The target was ventricular zone expressed PH domain containing 1, represented by a sequence that may cover only one domain. The binding site was a largely helical surface with an adjoining loop, offering both acidic and hydrophobic side chains.

Target sequence: MHQLFSLVLGQRDLSRAGDLFSLEDVDIEDCLSQALDQIKAISCSADYLTSDNDQAVVEICITRITTAIRETGSIEKHSAALVALWESCLEHKLTPPGESTEDTPHAKIASDITSCILQNYSCPSVMTLAVPVAVRFLQRGNKELSRNMSSYLSLAAMAKADLLSDHAEAVTLSVLGEMFCRAVVLQSFSR

Starting nanobody (VHH) sequence: QVQLVESGGGMVQPGGSLRLSCAASGFTVKKNWVSWVRRAPGKGPEWVSTISSFGGETYYADSVKGRFTISRDNAKNTLYLQMNSLKPEDTALYYCARARGGFFSIGFFEHWGQGTQVTVSS

Computed backbone of the complex, before any changes:
């Protein structure tokens, strides 16, 4: 992993986290999956919810990573690690207590990754990994996450039709094809 | 309820300065990434600047780097944009918004204010 990423994530060094934006995207592109795996470990620790420092480090690192993915067009290379972190947020609280509109720390992680996935909604390899997780966010997300998942699933269903016209029947006959036709996605289209 | 109220716009000559304010309610500015976005006449939204949660790292579009400064006052829950050396191309309606997913997440903001107009002309 790139030395500066290793320092920032390994030592939770908030004072150096902004320096990640001085690096060239091509110099860090190969380490983004490893960095996402470390972020998952940090965000799943018991101390994360009470550590403003660790939350700030994680949020800066996620933003640096998603920026690099966008600028290099490399989401397919890192989609497994990205979706794994995204999915891990479902094991934590995503709705604030009471009527608060403040995002929980894991809802912020989930929303940041959601934005990256939505920007790449038509990518088939990402869609295969992301759609099952997006369906779970409909049930367990906050209001904003649920709305964004409805939007993503609607866009993915449109792109799936394009994919069926462009790609082999084997993808069409898969169990994932049946999952894309869930009532929630169909309701989104009928609206 | 999330609300964002922008103010401080106006007319200035090229080379002038303005300071924009964004009063936020319904979320804590310190705990969120918050951004300035602008919409020039006949154009789509353009990201201008972002300040990160907690540590307050700042980011700028190349077109405004060195001229604009984003800041916040956590006690007032208010975001600021200091705009110096203004150019005619800075003419736009300026919005603040809660950022999602780095610098390019403006499409998922559900709560934008009415914006504040900045007009830079001779």

Residues were numbered sequentially along each chain, not by an antibody scheme. All structures and effects on binding were computed by a predictive model, not measured.

In the starting complex, the binder's CDR1 loop met target Thr101, Glu102 and the helix bearing Glu59. CDR2 lay against target Ala56, Gly18 and Phe21, while CDR3 reached target Asp103, Asp112 and Glu144. Each design was made from, and compared with, the best so far, called the baseline.

The first design, p.Ser52Gly, was predicted to bind more weakly than the baseline. Binder Ser52 had only grazed target Ile60, and glycine made no steady contact. Binder Trp33 also lost its hydrogen bond and packing with target Glu59, and binder Lys31 left target Glu102, suggesting that the serine supported its neighbours.

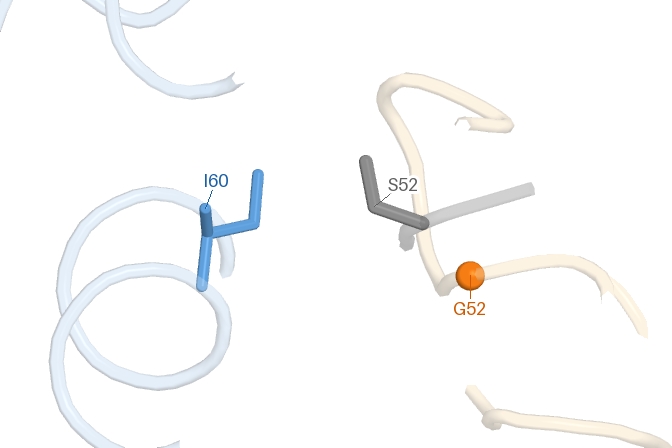
The p.Ser52Gly substitution beside target Ile60, with the old side chain gray, the new one orange and the target blue. Only one of the repeated predictions is pictured each time, with dashes for its possible hydrogen bonds; the text counts only contacts that most of the models share.

Per the model, p.Phe27Lys + p.Phe108Met probably lowered affinity greatly. Binder Phe27 had brushed target Thr101 and Glu102, while binder Phe108 had rested against target Ser115 and Leu118. The variant could not be placed reliably, and neither substitution could be blamed separately.

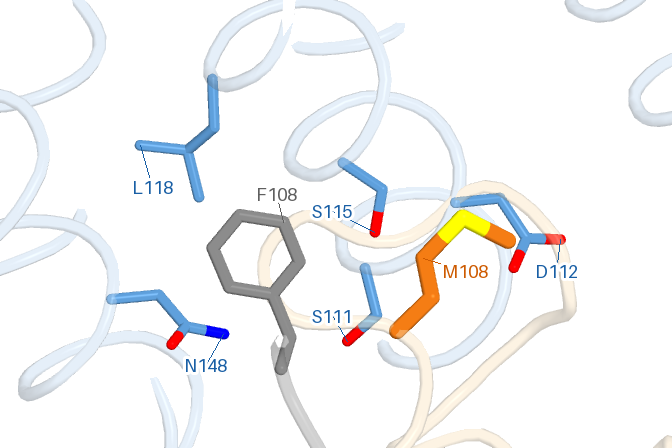
The p.Phe108Met substitution, overlaid on the earlier pose, near target Ser115, Leu118 and Asn148.

In the modelled complex, p.Gly101Asn bound less favorably than the baseline. The glycine backbone had hydrogen-bonded to target Asp112. Asparagine instead lay against Asp112 and hydrogen-bonded to target Ser115, an exchange that apparently did not repay the lost backbone bond.

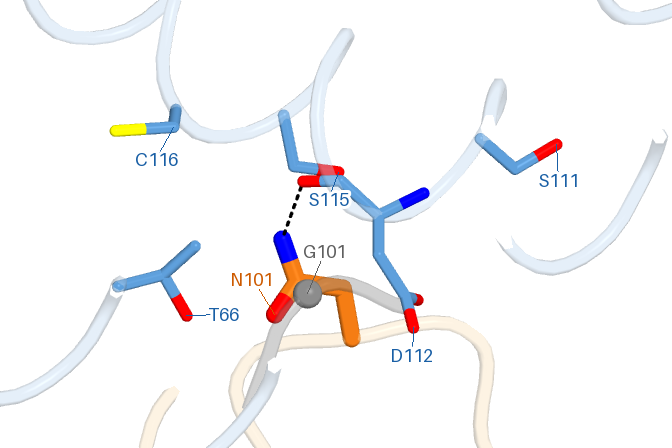
The p.Gly101Asn substitution with target Asp112 and Ser115.

The p.Gly101His + p.Glu110Tyr change seemed to hurt predicted binding. Binder Gly101 had bonded to target Asp112, whereas binder Glu110 had no steady partner. Histidine may have crowded the helix, but no dependable complex emerged to confirm this.

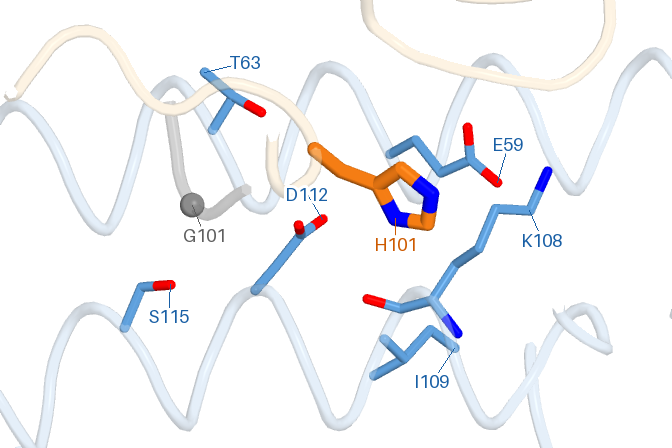
The p.Gly101His substitution, overlaid on the earlier pose, near target Lys108, Asp112 and Ser115.

With p.Phe54Lys + p.Gly55Ile, computed affinity worsened sharply. Binder Phe54 had covered target Asp52 and Ala56, and binder Gly55 had lightly touched target Leu14 and Ala56. The new arrangement was uncertain; losing the ring, enlarging the glycine or both could have been responsible.

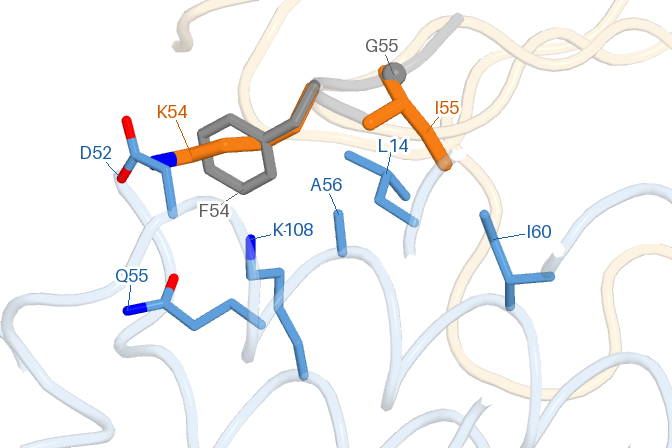
The p.Phe54Lys + p.Gly55Ile substitutions, overlaid on the earlier pose, near target Leu14, Asp52 and Ala56.

The p.Val34Met design was predicted to bind more weakly than the baseline. Binder Val34 had no steady target contact, and the variant had no reliable placement, so contacts did not explain the loss.

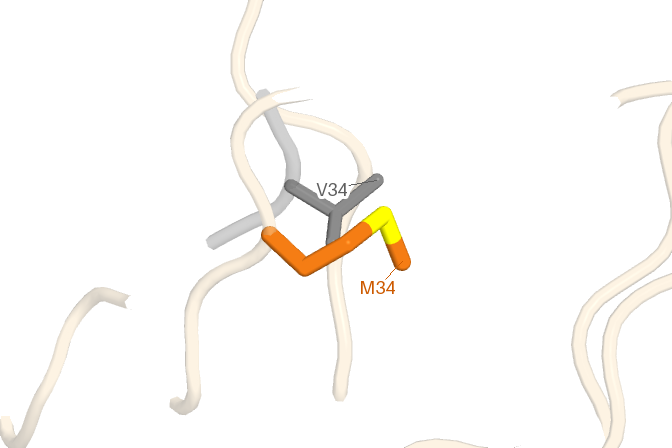
The p.Val34Met substitution, with no target residue close enough to be drawn.

According to the model, p.Asn32Tyr probably reduced affinity by a wide margin. Binder Asn32 had hydrogen-bonded to target Glu102. The variant's position was unresolved, but tyrosine was plausibly too large to reproduce that short polar link.

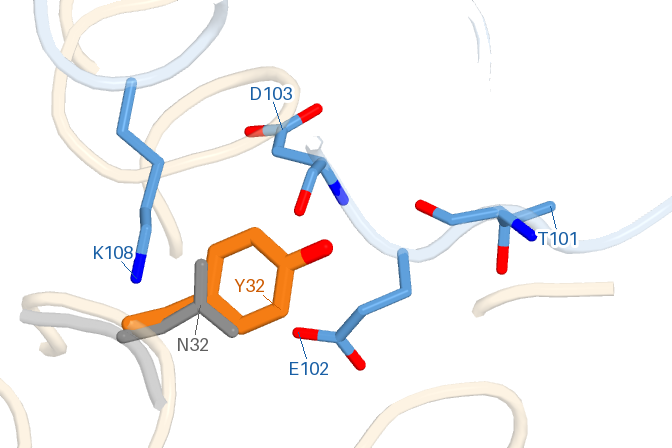
The p.Asn32Tyr substitution, overlaid on the earlier pose, near target Thr101, Glu102 and Asp103.

In the computed complex, p.Phe54Tyr + p.Glu110Ile bound far less favorably than the baseline. The pair added a hydroxyl to the ring facing target Asp52 and Ala56 and removed a CDR3 charge that had no steady partner. No trustworthy pose resulted, and the two effects could not be separated.

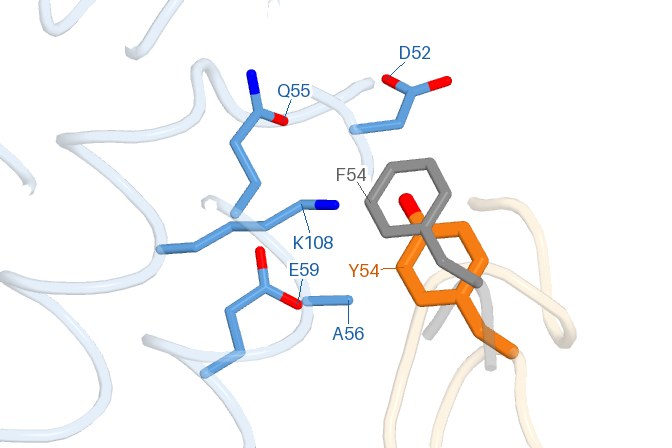
The p.Phe54Tyr substitution with target Asp52, Gln55 and Ala56.

The p.Phe108Leu change seemed to leave predicted binding about the same, and it was not kept. Leucine sat against target Ser115 and Leu118 as phenylalanine had, and binder Ser105 gained a hydrogen bond to target Gln119. This patch apparently did not require an aromatic ring.

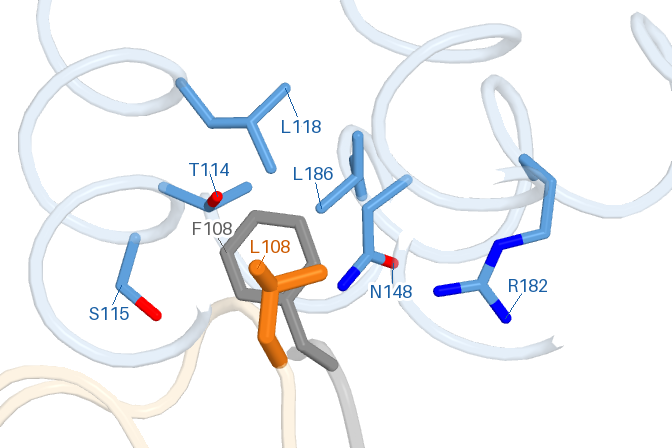
The p.Phe108Leu substitution with target Ser115 and Leu118.

With p.Phe54Asn, expected affinity fell steeply. A small amide replaced the ring that had lain on target Asp52 and Ala56, and the model found no convincing complex. This single substitution suggested that the broad surface of the ring mattered.

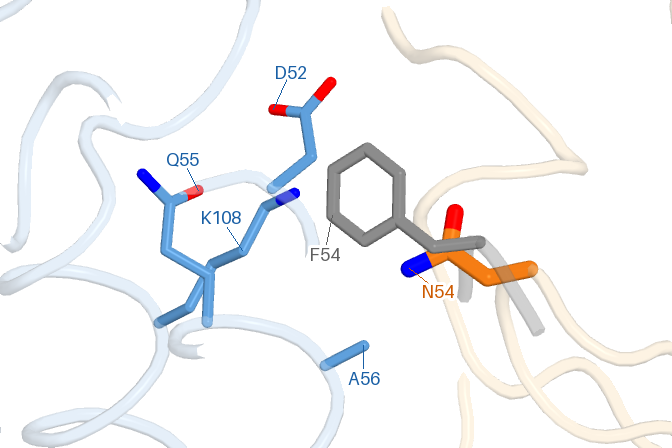
The p.Phe54Asn substitution with target Asp52, Gln55 and Ala56.

The p.Tyr59Arg design was predicted to bind about as strongly as the baseline, which stayed in place. Arginine preserved the packing against target Phe21, perhaps because its long side chain and flat tip could stand in for a ring. Added contacts from binder Phe103 to target Thr63 and binder Phe108 to target Asn148 brought no clear benefit.

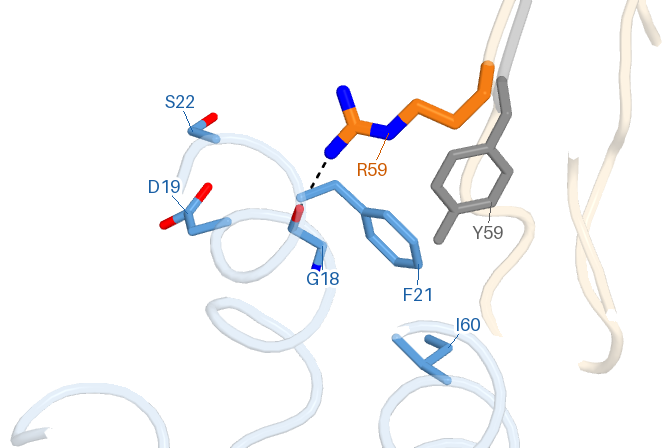
The p.Tyr59Arg substitution with target Gly18, Asp19 and Phe21.

Per the model, p.Ser53Gly probably weakened affinity severely. Binder Ser53 had hydrogen-bonded to target Glu59, and the glycine variant could not be positioned with confidence. Loss of the hydroxyl, added loop flexibility or both may have been the cause.

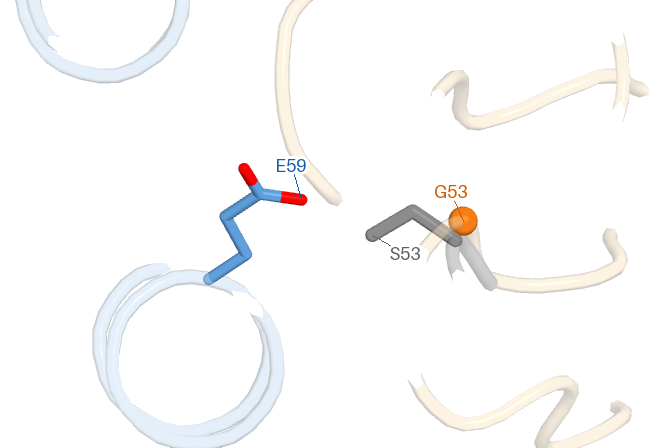
The p.Ser53Gly substitution, overlaid on the earlier pose, beside target Glu59.

In the modelled complex, p.Gly107Leu bound more favorably and became the baseline. Neither glycine nor leucine held a steady target contact, and the backbone bond from binder Gly101 to target Asp112 disappeared. Contacts therefore did not explain the gain, although leucine may have restricted CDR3 to a useful shape.

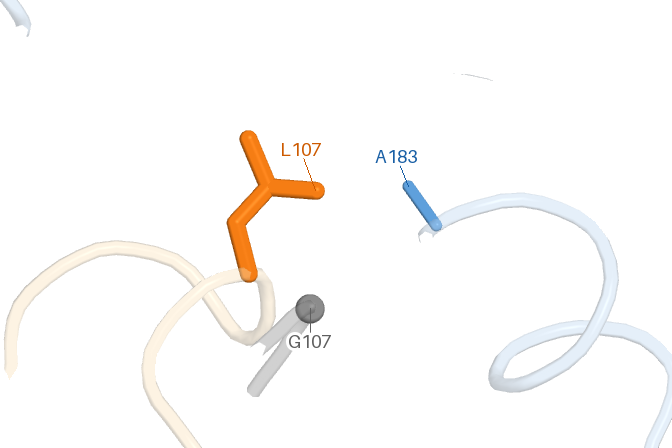
The p.Gly107Leu substitution near target Ala183, with the old binder overlaid on the new pose.

The p.Glu57Phe + p.Ile106Pro change seemed to hurt predicted binding badly. Phenylalanine kept the glutamate's contact with target Gly18 and added target Ile60, while binder position 106 had no steady partner before or after. The binder shifted, gaining a salt bridge from its Arg98 to target Glu144. Its Val2 and Lys31 left target Thr101 and Glu102, however, and its Trp33 lost the hydrogen bond to target Glu59, losses that probably outweighed the additions.

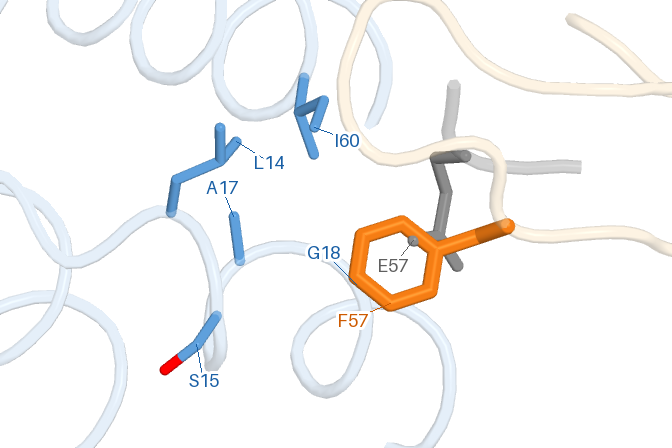
The p.Glu57Phe substitution with target Leu14, Gly18 and Ile60.

With p.Phe103Tyr, computed affinity improved, and the substitution joined p.Gly107Leu in the baseline. Binder Phe103 had by then been resting on target Thr63. Tyrosine lay against target Asp112 and hydrogen-bonded to it, so the gain plausibly came from offering that carboxylate a donor while keeping a ring.

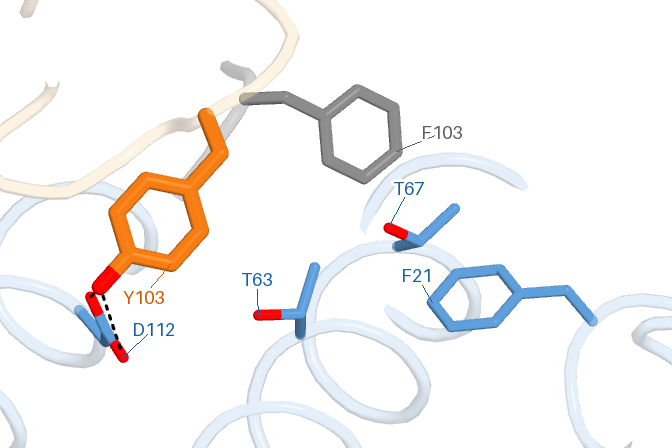
The p.Phe103Tyr substitution with target Phe21, Thr63, Thr67 and Asp112.

The p.Gly55Ile design was predicted to bind much more weakly than the baseline. Where glycine had skimmed target Leu14 and Ala56, isoleucine pressed against target Leu14 and Ile60, and the binder moved. Its Gly101 regained the bond to target Asp112, but its Val2 and Lys31 lost their packing on the target loop, and its Trp33 lost the bond to target Glu59. Extra bulk here apparently displaced more valuable contacts.

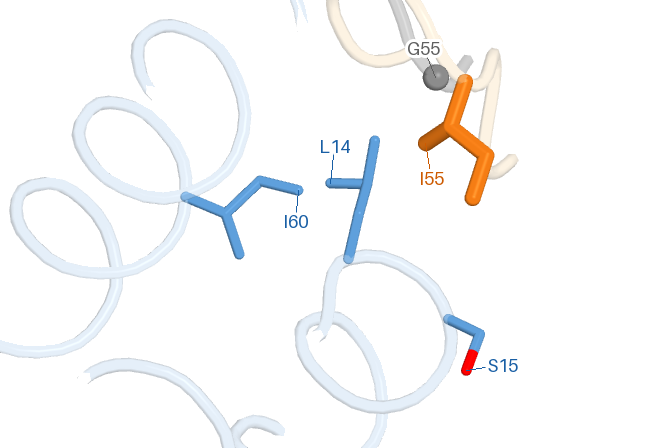
The p.Gly55Ile substitution with target Leu14, Ser15 and Ile60.

According to the model, p.Phe54Tyr + p.Arg100Ser probably boosted affinity, and both were kept. Binder Tyr54 retained the contacts with target Asp52 and Ala56. Binder Arg100 had formed a salt bridge with target Asp103 and leaned on target Glu144; serine hydrogen-bonded to both, while binder Arg98 took over the salt bridge. Binder Phe104 gained packing on target Phe21, and binder Lys31 lost its packing on target Glu102. Neither substitution could be credited alone, but the result suggested that the earlier loss involving p.Phe54Tyr arose from p.Glu110Ile or the different background.

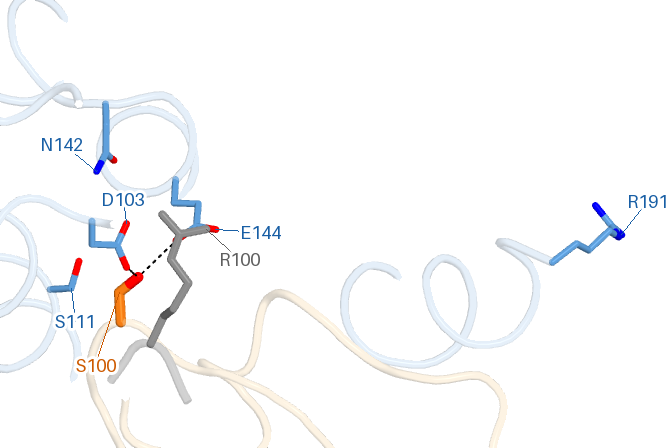
The p.Arg100Ser substitution with target Asp103 and Glu144.

The best design overall was therefore p.Phe54Tyr + p.Arg100Ser + p.Phe103Tyr + p.Gly107Leu. It had a confidently modelled interface and was predicted to bind far better than the starting nanobody.

Final sequence: QVQLVESGGGMVQPGGSLRLSCAASGFTVKKNWVSWVRRAPGKGPEWVSTISSYGGETYYADSVKGRFTISRDNAKNTLYLQMNSLKPEDTALYYCARASGGYFSILFFEHWGQGTQVTVSS

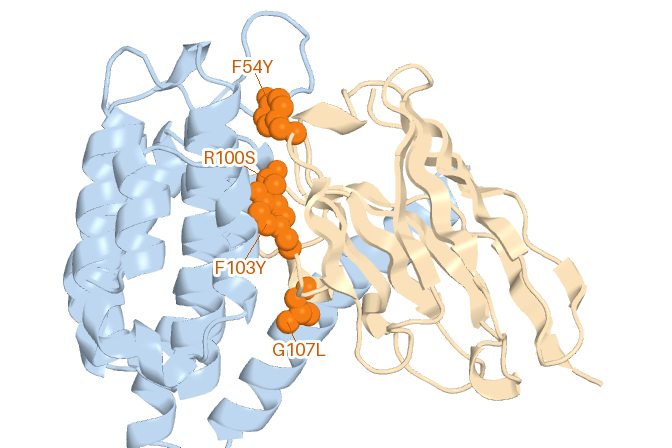
The whole final complex, with the target pale blue, the binder pale orange and the side chains that differ from the start as orange spheres.

Overall, the predictions favored a binder that supplied well-placed hydrogen-bond donors to the target's acidic residues. Binder Thr28 and Asn32 served target Glu102, binder Trp33 and Ser53 served target Glu59, and binder Ser100 served target Asp103 and Glu144, with binder Arg98 adding a countercharge. Tyrosine was preferred to phenylalanine at binder position 103, beside target Asp112, although in the final complex the hydrogen bond to that aspartate came from the backbone of binder Gly102.

Around these polar links, the predictions favored an aromatic ring at binder position 54, over target Asp52 and Ala56. They accepted tyrosine or arginine at binder position 59 against target Phe21, and phenylalanine or leucine at binder position 108 against target Leu118. Leucine was preferred to glycine at binder position 107 and ultimately rested on target Phe180. Binder Glu110, which ended in a salt bridge with target Arg147, appeared worth retaining, though it was never changed alone.

The binder changes to avoid, by these predictions, were glycine at positions 52 and 53, a small polar residue at 54, and larger side chains at 32, 34, 55 and 101. New hydrophobic contacts near target Ile60 were disfavored when they came with a shift that cost the binder contacts at target Glu59, Thr101 and Glu102.